# Reshaping an antibody interface against a HicA-like toxin

The target is a HicA-like toxin from an unclassified Woodruffvirus: MMAGLRKDVDRILKRLEADYDCTVRSTGKDHWRVTRPGHQPITMSRTPSDQRVLRNIEADVRKYLGIDLKKRG

The starting antibody Fv is: VH: EVQLQESGAELMKPGASVKISCKATGYIFTHYQIEWIKQRPGHSLEWIGEINPMNGNTYYNEKVKGKVTFTADASSNTAYMQLSSLTSEDSAVYYCARLSSREDYWGQGTTLTVSS VL: DIELTQSPATLSVTPGDSVSLSCRASQSVIWLLHWYQQKSHESPRLLIKYISELQSGIPSRFSGSGSGTDFTLSINSVETEDFGVYFCQQIFEDPLTFGGGTKLDIK

Backbone model:
């Protein structure tokens, strides 16, 4: 379990809630469900195991929530 | 302005079924989930579950599986909760609510009384 | 299920007093903790989301703090319209759960 990846996921979730009116909720033991009004929900791991999870999150957020996380550096 | 209007109070006998409605106005119904919440007199709030009207997905508190069914009708902007096999433990006020936005919106509550 | 324990169960105060209401979780809910107010014969109302984010229209005398398992709702200089029941809620893990409530009564 990688603490730095958990903090990166947590930072993404807080940004989605604060800046894009998303709602974060747990689904079961190991996943977050994120909803944005008018969009399909996405899920992401609560305990990411490698950097590919972060890239997958960014892709899902772009595809399903319509949010480009890379635009803000 | 957003409003959630619930159906009226129900007096039911044990063993019956009841369907409570929640009509939404003032927003795009399919854009937001509807939560259902139970409150027995003098008790705390109990989350029953939610429905997403966009895709029909439902999530239930495990304690109510088999007792509760959610549906949503986009043509009438109305969410429904059906309770089956009623007992006195089902006597409560039932709220529908929209809680996935910057502001929360609640129905006025539907009082269900189950008595023999 | 995550249990939320609120204390005290009842708190009797005079308008103008400042109060703190406690909510303790049986396990960490990280930052996924909300506070609701319910006045007599009314639907609940969200006051604070995510520990400390005050909802629009809620007076600044309300504030929230805490982390992990210990959370506090504070009211600085209670007003007569603040009397009612306060519930904390966790959204960390299904089923979502509420605390048992703290009733704020006039002394």
């Amino acid at each position: 379990m990688m603490a730095g990846l958990r903090k990166d996921v947590d930072r993404i979730l807080k940004r989605l809630e604060a800046d894009y009116d998303c709602t974060v909720r747990s689904t079961g033991k190991d996943h977050w469900r994120v909803t944005r009004p008018g969009h399909q929900p996405i899920t992401m791991s609560r305990t990411p195991s490698d950097q590919r999870v972060l890239r997958n999150i960014e892709a899902d957020v772009r595809k399903y929530l319509g949010i480009d996380l890379k635009k803000r550096g | 302005e957003v409003q959630l209007q619930e159906s009226g109070a129900e007096l039911m006998k044990p063993g019956a079924s009841v369907k409570i409605s929640c009509k939404a106005t003032g927003y795009i119904f399919t854009h937001y989930q509807i939560e259902w919440i139970k409150q027995r007199p003098g008790h705390s709030l109990e989350w029953i579950g939610e429905i997403n009207p966009m895709n029909g997905n439902t999530y239930y508190n495990e304690k109510v599986k088999g007792k509760v069914t959610f549906t949503a009708d986009a043509s009438s902007n109305t969410a429904y909760m059906q309770l089956s096999s009623l007992t006195s433990e089902d006597s409560a006020v039932y709220y529908c609510a929209r809680l996935s936005s910057r502001e929360d919106y609640w129905g006025q509550g539907t009082t269900l009384t189950v008595s023999s | 299920d995550i249990e939320l324990t609120q204390s005290p169960a009842t708190l009797s105060v005079t308008p103008g007093d400042s109060v703190s209401l406690s909510c303790r979780a049986s396990q960490s809910v990280i930052w996924l903790l909300h506070w609701y107010q319910q006045k007599s014969h009314e639907s609940p109302r969200l006051l604070i989301k995510y520990i400390s984010e005050l909802q629009s229209g809620i007076p600044s005398r309300f504030s929230g703090s805490g982390s992990g398992t210990d959370f506090t709702l504070s009211i600085n200089s209670v007003e007569t319209e603040d009397f009612g029941v306060y519930f904390c809620q966790q959204i960390f893990e299904d089923p979502l759960t509420f605390g048992g409530g703290t009733k704020l009564d006039i002394k």

The site spans a target helix carrying Glu17, strands carrying Arg25, Trp32 and Arg33, and loops around Asp21 and Gly38. Initially, heavy-chain glutamates pair with the two arginines, while light-chain Trp31 lies against the helix.

All structures and binding outcomes here are computed, not measured. Each mutant is compared with the template, the best design so far. Numbering is sequential along each chain.

## Heavy-chain Met54Asp/Ser101Tyr, light-chain Leu96Ile

This mutant is predicted to bind far more weakly and is discarded. In the template, heavy-chain Met54 rests on target Gly38 and His39, heavy-chain Ser101 grazes target Asp21, and light-chain Leu96 meets target Arg25. The mutant cannot be placed reliably, so the cause is unclear.

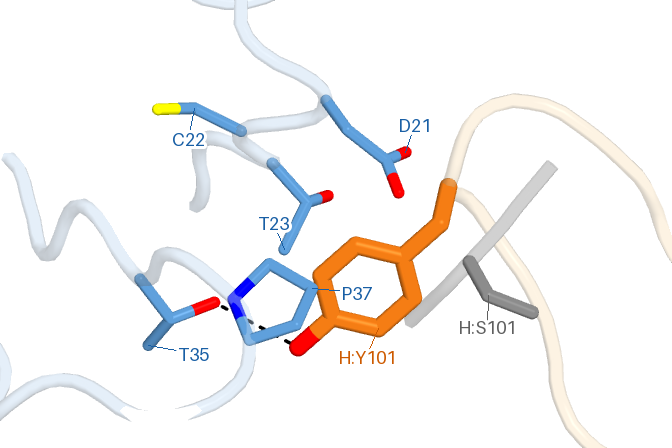
Heavy-chain Ser101Tyr is shown near target Asp21 and Thr23, with the old side chain gray, the new one orange and target residues blue. Here and below, any dashes link polar atoms that lie close in one sampled model; a bond that most other predictions lack is treated as absent in the text.

## Heavy-chain Glu35Tyr/Glu50Trp/Met54Gly/Ser100Gln

With these four substitutions the modelled interface deteriorates sharply, and the template stays. Heavy-chain Glu35 and Glu50 originally form salt bridges with target Arg25, and Glu50 also reaches target Arg33. Neutral aromatics cannot replace those charges. That is a plausible cause, although no dependable structure emerges and two other positions also change.

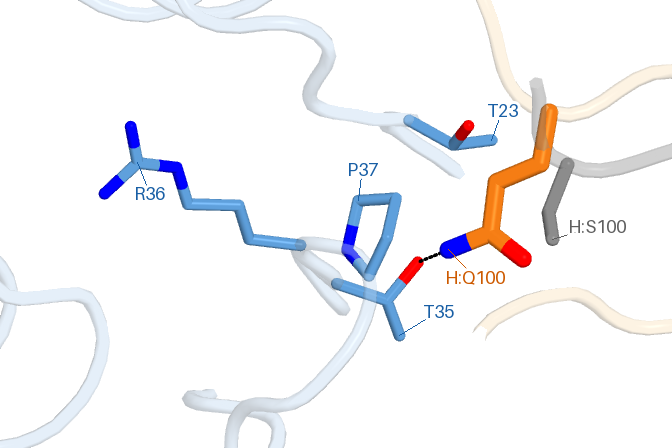
Heavy-chain Ser100Gln is shown with target Thr23, Thr35 and Pro37.

## Heavy-chain Asn52Lys/Arg102Lys, light-chain Asp94Glu

This combination is predicted to bind more weakly and is dropped. Heavy-chain Lys102 trades packing on target Asp21 for a hydrogen bond to the target Ala18 backbone, and light-chain Glu94 gains a salt bridge with target Arg33. However, heavy-chain Lys52 brings positive charge near that same arginine, which also loses contact with heavy-chain Tyr59. Repulsion may outweigh the gains.

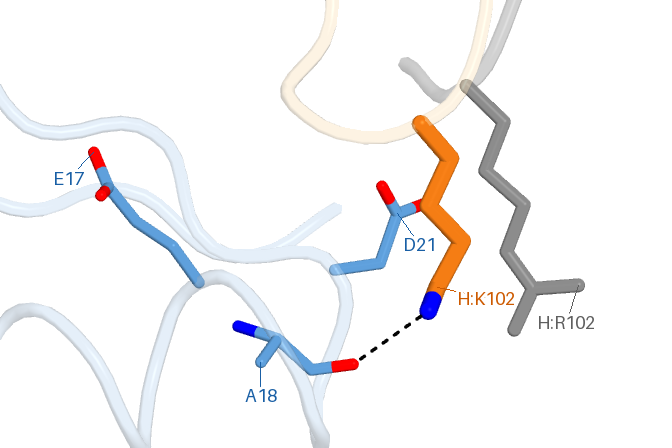
Heavy-chain Arg102Lys appears beside target Glu17, Ala18 and Asp21.

## Heavy-chain Gln33Asp/Tyr59Ser, light-chain Asp94Thr/Leu96Trp

Predicted binding is far weaker for this mutant, so the starting design remains. Three packing contacts are altered at once: heavy-chain Gln33 on target Thr35, heavy-chain Tyr59 on target Arg33, and light-chain Leu96 on target Arg25. With no trustworthy new arrangement, their effects cannot be traced.

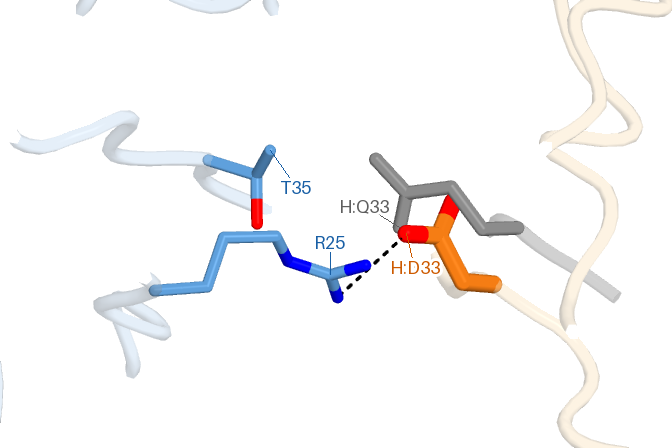
Heavy-chain Gln33Asp is drawn with target Arg25 and Thr35.

## Heavy-chain His31Asp/Met54Gln/Ser100Val

The modelled interface deteriorates greatly with this set, which is rejected. Heavy-chain His31 and Met54 both cover the target's Gly38 loop in the template, while the heavy-chain Ser100 backbone bonds to target Thr23. More polar side chains may suit the loop poorly, but the mutant's position is too uncertain to tell.

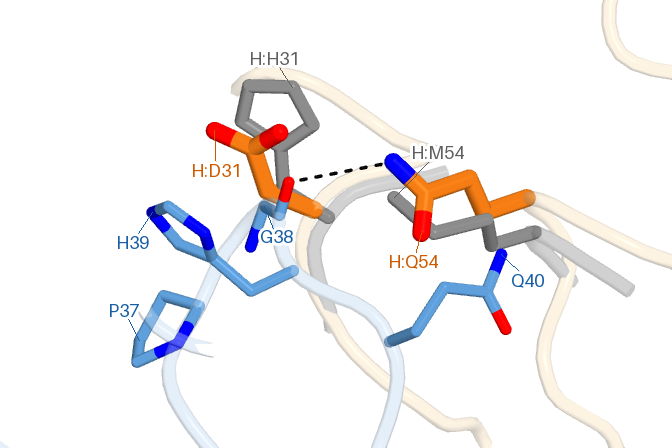
Heavy-chain His31Asp/Met54Gln is shown with target Pro37 through Gln40.

## Light-chain Asp94Ser/Leu96Ile

This pair is predicted to bind more tightly and becomes the template. Local contacts hardly explain why: light-chain Ser94 only brushes target Ser26, and Ile96 preserves the packing on target Arg25. Elsewhere, hydrogen bonds appear from heavy-chain Gln33 to target Arg33 and from the light-chain Phe92 backbone to target Arg46, while one to target Gly38 disappears.

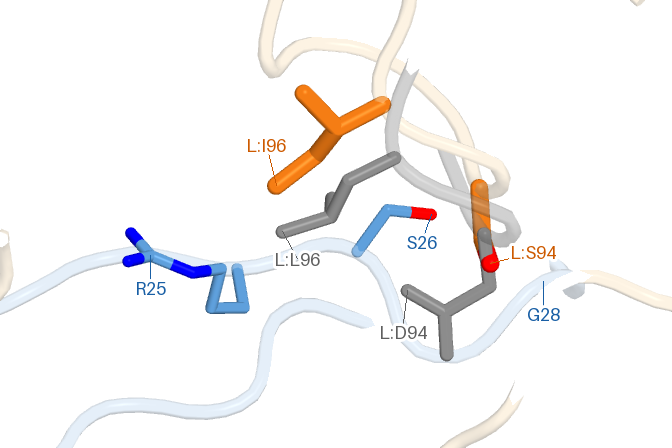
Light-chain Asp94Ser/Leu96Ile appears with target Arg25, Ser26 and Gly28.

## Heavy-chain Tyr59Glu/Ser100Asn

The double mutant is predicted to bind far more weakly and is set aside. Heavy-chain Asn100 keeps serine's contacts with target Thr23. Heavy-chain Glu59 replaces aromatic packing on target Arg33 with salt bridges to both Arg25 and Arg33. These may not repay the loss of the ring and the cost of stripping water from another carboxylate. Hydrogen bonds from heavy-chain Gln33 and Asn55 are also lost.

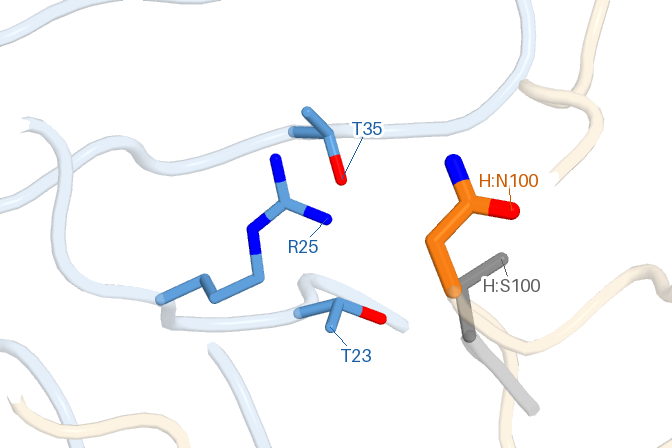
Heavy-chain Ser100Asn is drawn beside target Thr23, Arg25 and Thr35.

## Light-chain Ile91Gln/Ser94Asp

The modelled interface improves with these substitutions, and both carry forward. Where light-chain Ile91 made only glancing contact, glutamine hydrogen-bonds to target Glu17 and the target Val24 backbone. The restored light-chain Asp94 settles against target Ser26, bonding through its own backbone. Either substitution could contribute.

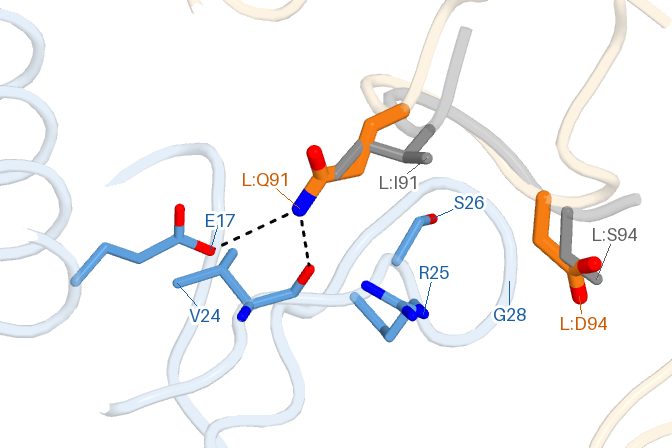
Light-chain Ile91Gln/Ser94Asp is shown with target Glu17, Val24, Arg25 and Ser26.

## Heavy-chain Leu99Arg, light-chain Ile30Leu/Ile96Leu

This mutant is predicted to bind more tightly and takes over as template. Light-chain Leu30 lies against target Trp32, whereas isoleucine only skimmed target Asp10. Light-chain Leu96 maintains contact with target Arg25, and heavy-chain Arg99 finds no consistent target partner.

The added hydrophobic contact may help, as may new contacts between heavy-chain Ser101 and target Asp21. The gain comes despite losing the heavy-chain Glu35 salt bridge and light-chain hydrogen bonds to target Glu17.

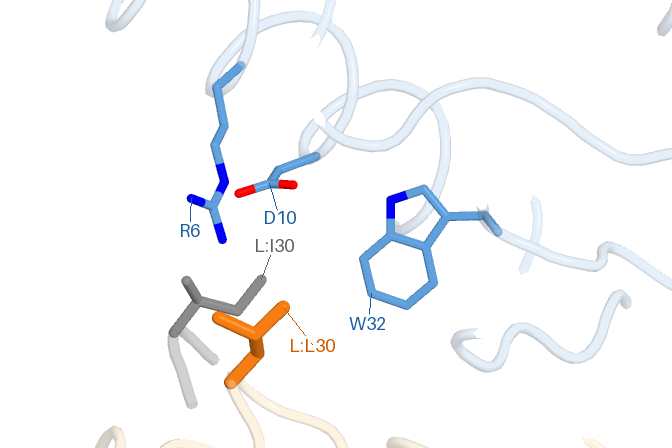
Light-chain Ile30Leu appears with target Arg6, Asp10 and Trp32.

## Light-chain Leu30Val/Asp94Gln

With this pair the modelled interface deteriorates, and neither substitution is kept. The shorter light-chain Val30 scarcely reaches target Trp32, and neutral Gln94 gives up the salt bridge that Asp94 now makes with target Arg25. Both losses could matter, even though heavy-chain Glu35 regains its own bridge.

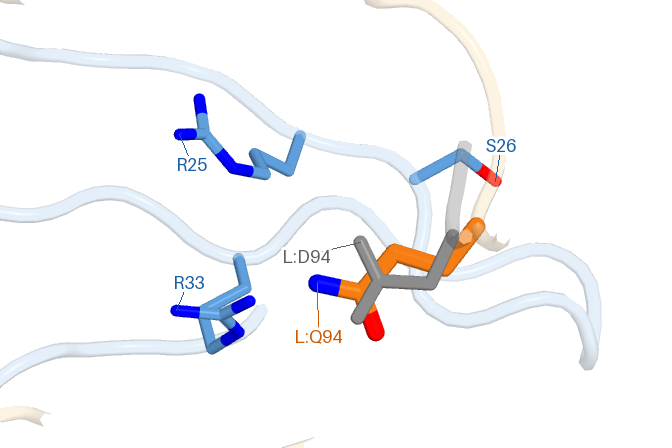
Light-chain Asp94Gln is shown near target Arg25, Ser26 and Arg33.

## Heavy-chain His31Phe/Ser100Gly

These substitutions leave predicted binding about the same, so the template stands. Heavy-chain Phe31 reproduces histidine's contacts with target Pro37 and Gly38, suggesting that either ring fits. Heavy-chain Gly100 loses serine's hydrogen bond to target Asp21, without an evident net cost to the pair.

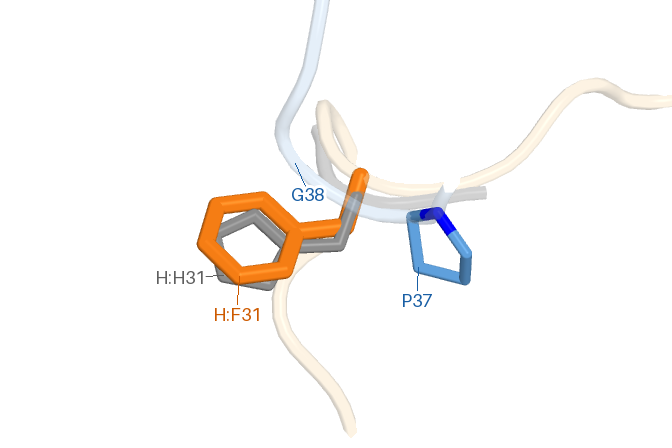
Heavy-chain His31Phe is drawn with target Pro37 and Gly38.

## Heavy-chain His31Phe/Gly56Leu/Ser100Gly, light-chain Gln91Val

The modelled interface improves with this combination, and all four substitutions enter the template. Comparison with the preceding mutant points to heavy-chain Gly56Leu, light-chain Gln91Val or both, at least in this background.

Their contacts do not explain the gain: Leu56 has no stable target contact, and Val91, like the glutamine it replaces, only grazes the target strand. The effect may be indirect, since heavy-chain Tyr32 gains a hydrogen bond to target Asp21 and light-chain Asp94 adds packing against target Arg25.

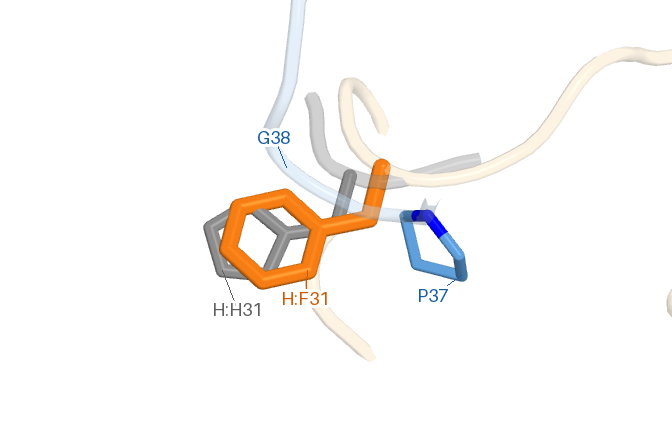
Heavy-chain His31Phe appears beside target Pro37 and Gly38.

## Heavy-chain Asn57Val, light-chain Glu53Thr

Predicted binding is essentially unchanged by this pair, which is not adopted. Neither position engages the target consistently, before or after. A new salt bridge between light-chain Asp94 and target Arg33 brings no clear benefit.

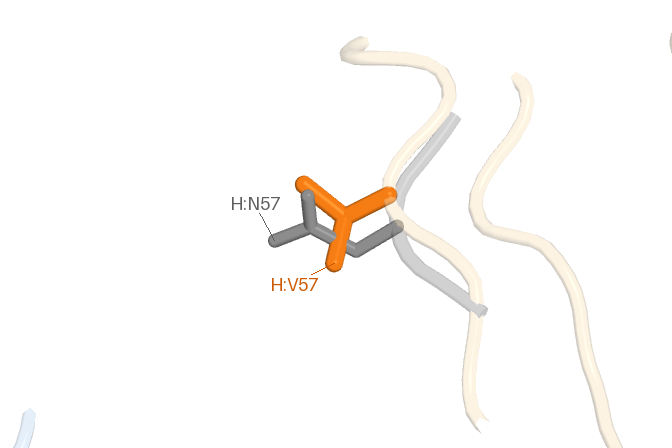
Heavy-chain Asn57Val is shown with no target residue close enough to draw.

## Heavy-chain Asn57Val/Glu103Asn

This mutant is predicted to bind about as tightly as the template, which is retained. Both the old and new side chains lack lasting target contacts, consistent with the neutral result.

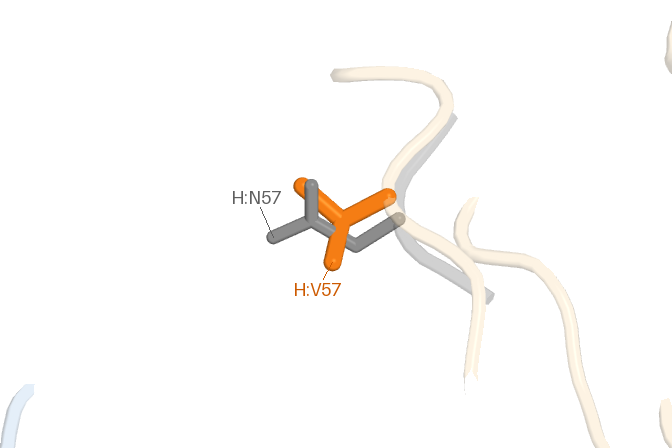
Heavy-chain Asn57Val appears without any target residue in drawing range.

## Heavy-chain Glu50Asp/Ser101Asp, light-chain Phe92Ala/Asp94Asn

The modelled interface deteriorates severely with this set, and none of it is kept. No credible complex emerges, but the old contacts suggest several costs. Heavy-chain Ser101 bonds to target Asp21 and the Glu17 backbone, an acidic setting likely to repel aspartate. Light-chain Phe92Ala removes a ring that covers target Ser26, Trp32 and Arg46. The other substitutions shorten or neutralize salt-bridge partners of target Arg25.

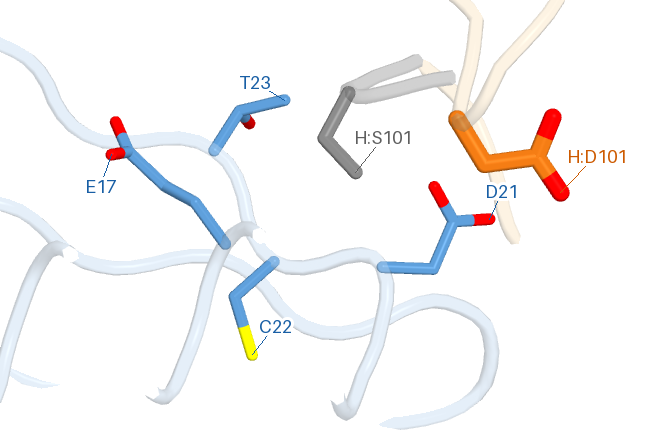
Heavy-chain Ser101Asp is laid onto the template's pose beside target Glu17, Asp21 and Thr23.

## Heavy-chain Arg99Tyr, light-chain Glu93Gln

These substitutions make little difference to predicted binding and are left behind. Heavy-chain Tyr99 removes a positive charge near target Arg25 but makes little contact itself, while light-chain Gln93 fits more closely against target Ser26. The contacts do not reveal why this yields no gain.

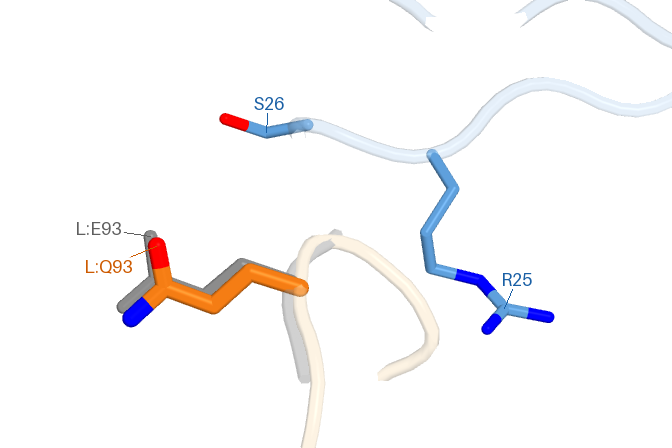
Light-chain Glu93Gln is drawn with target Arg25 and Ser26.

## Heavy-chain Tyr32Asp/Gly100Gln, light-chain Leu30Ile/Phe92Ala

This mutant is predicted to bind far more weakly and is rejected. Heavy-chain Asp32 loses tyrosine's contacts with target Asp21 and Pro37, and light-chain Ala92 offers only a backbone hydrogen bond to target Arg46. Light-chain Ile30 still meets target Trp32, and heavy-chain Gln100 remains marginal. The antibody shifts, shedding contacts at the target's Gly38 loop. Removing two aromatic rings may cost more than new salt bridges elsewhere recover.

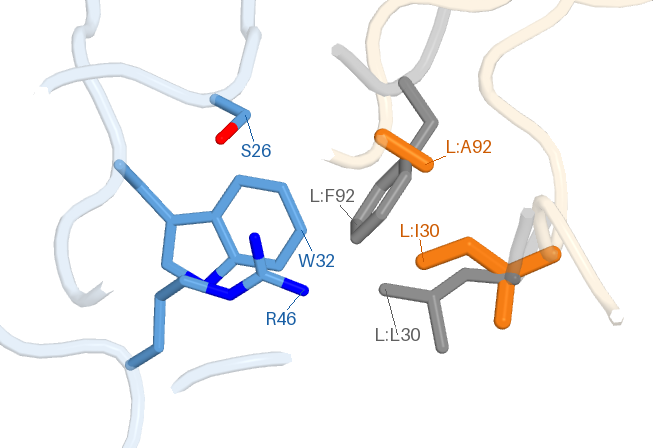
Light-chain Leu30Ile/Phe92Ala is shown with target Ser26, Trp32 and Arg46.

## Heavy-chain Ser101Leu/Arg102His, light-chain Tyr50Asp/Val91Pro

With these substitutions the modelled interface deteriorates greatly, and the template holds. Heavy-chain Leu101 cannot make serine's side-chain hydrogen bonds, and His102 loses arginine's hold on target Ala18 and Asp21. Light-chain Asp50 replaces a ring lying on target Glu17 with a like charge. Although light-chain Pro91 gains a backbone bond to target Arg25, the combination appears poorly matched to the acidic patch.

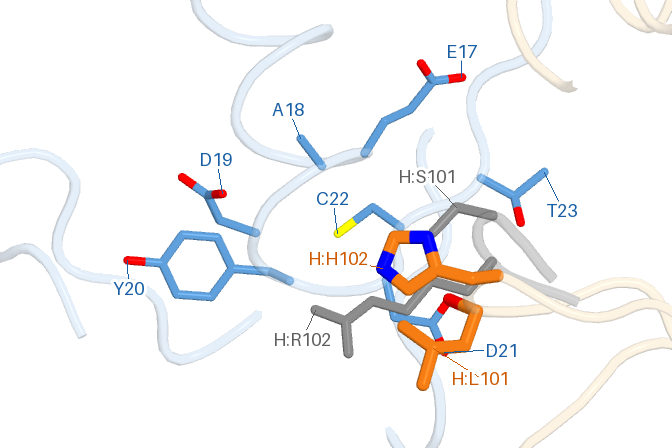
Heavy-chain Ser101Leu/Arg102His appears with target Glu17 through Thr23.

## The resulting design

The best design carries heavy-chain His31Phe/Gly56Leu/Leu99Arg/Ser100Gly and light-chain Ile30Leu/Ile91Val. It is predicted to bind far more tightly than the starting antibody, with a confidently modelled interface.

Its sequence is: VH: EVQLQESGAELMKPGASVKISCKATGYIFTFYQIEWIKQRPGHSLEWIGEINPMNLNTYYNEKVKGKVTFTADASSNTAYMQLSSLTSEDSAVYYCARRGSREDYWGQGTTLTVSS VL: DIELTQSPATLSVTPGDSVSLSCRASQSVLWLLHWYQQKSHESPRLLIKYISELQSGIPSRFSGSGSGTDFTLSINSVETEDFGVYFCQQVFEDPLTFGGGTKLDIK

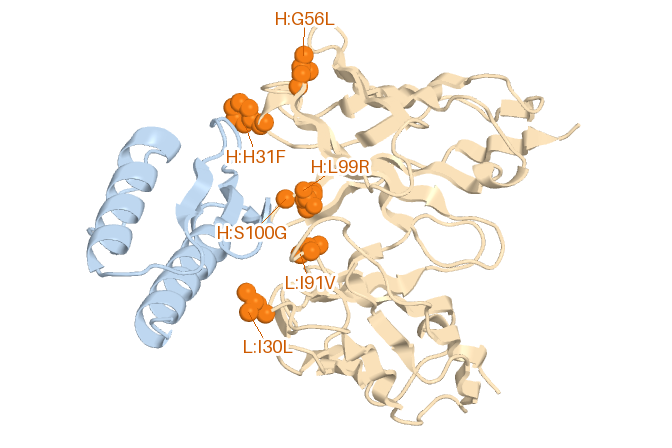
The whole complex shows the target in pale blue, the antibody in pale orange and side chains that differ from the start as orange spheres.

## What this target wants from a binder

Around target Arg25 and Arg33, the predictions favor acids combined with packing side chains. Heavy-chain Glu50 and light-chain Asp94 supply salt bridges, while heavy-chain Tyr59 and light-chain Leu96 lie against the arginines. The two light-chain positions allow some variation, accepting serine and isoleucine together.

Target Trp32 suits hydrophobic cover from light-chain Leu30, Leu32 and Phe92. The target helix takes the rings of light-chain Trp31 and Tyr50, and the target loop from Pro37 to Gln40 takes heavy-chain Phe31, Tyr32 and Met54. Near target Glu17 and Asp21, the favored residues are hydrogen-bond donors, notably the small heavy-chain Ser101 and its positive neighbor Arg102. Heavy-chain Leu56 and light-chain Val91 are worth retaining together, although their role is unexplained.

The predictions disfavor combinations that put acids beside target Glu17 or Asp21, add lysine beside target Arg33, replace heavy-chain Glu50 or Met54, or strip aromatic rings from the interface. Because every mutant changes several residues, these preferences remain inferences.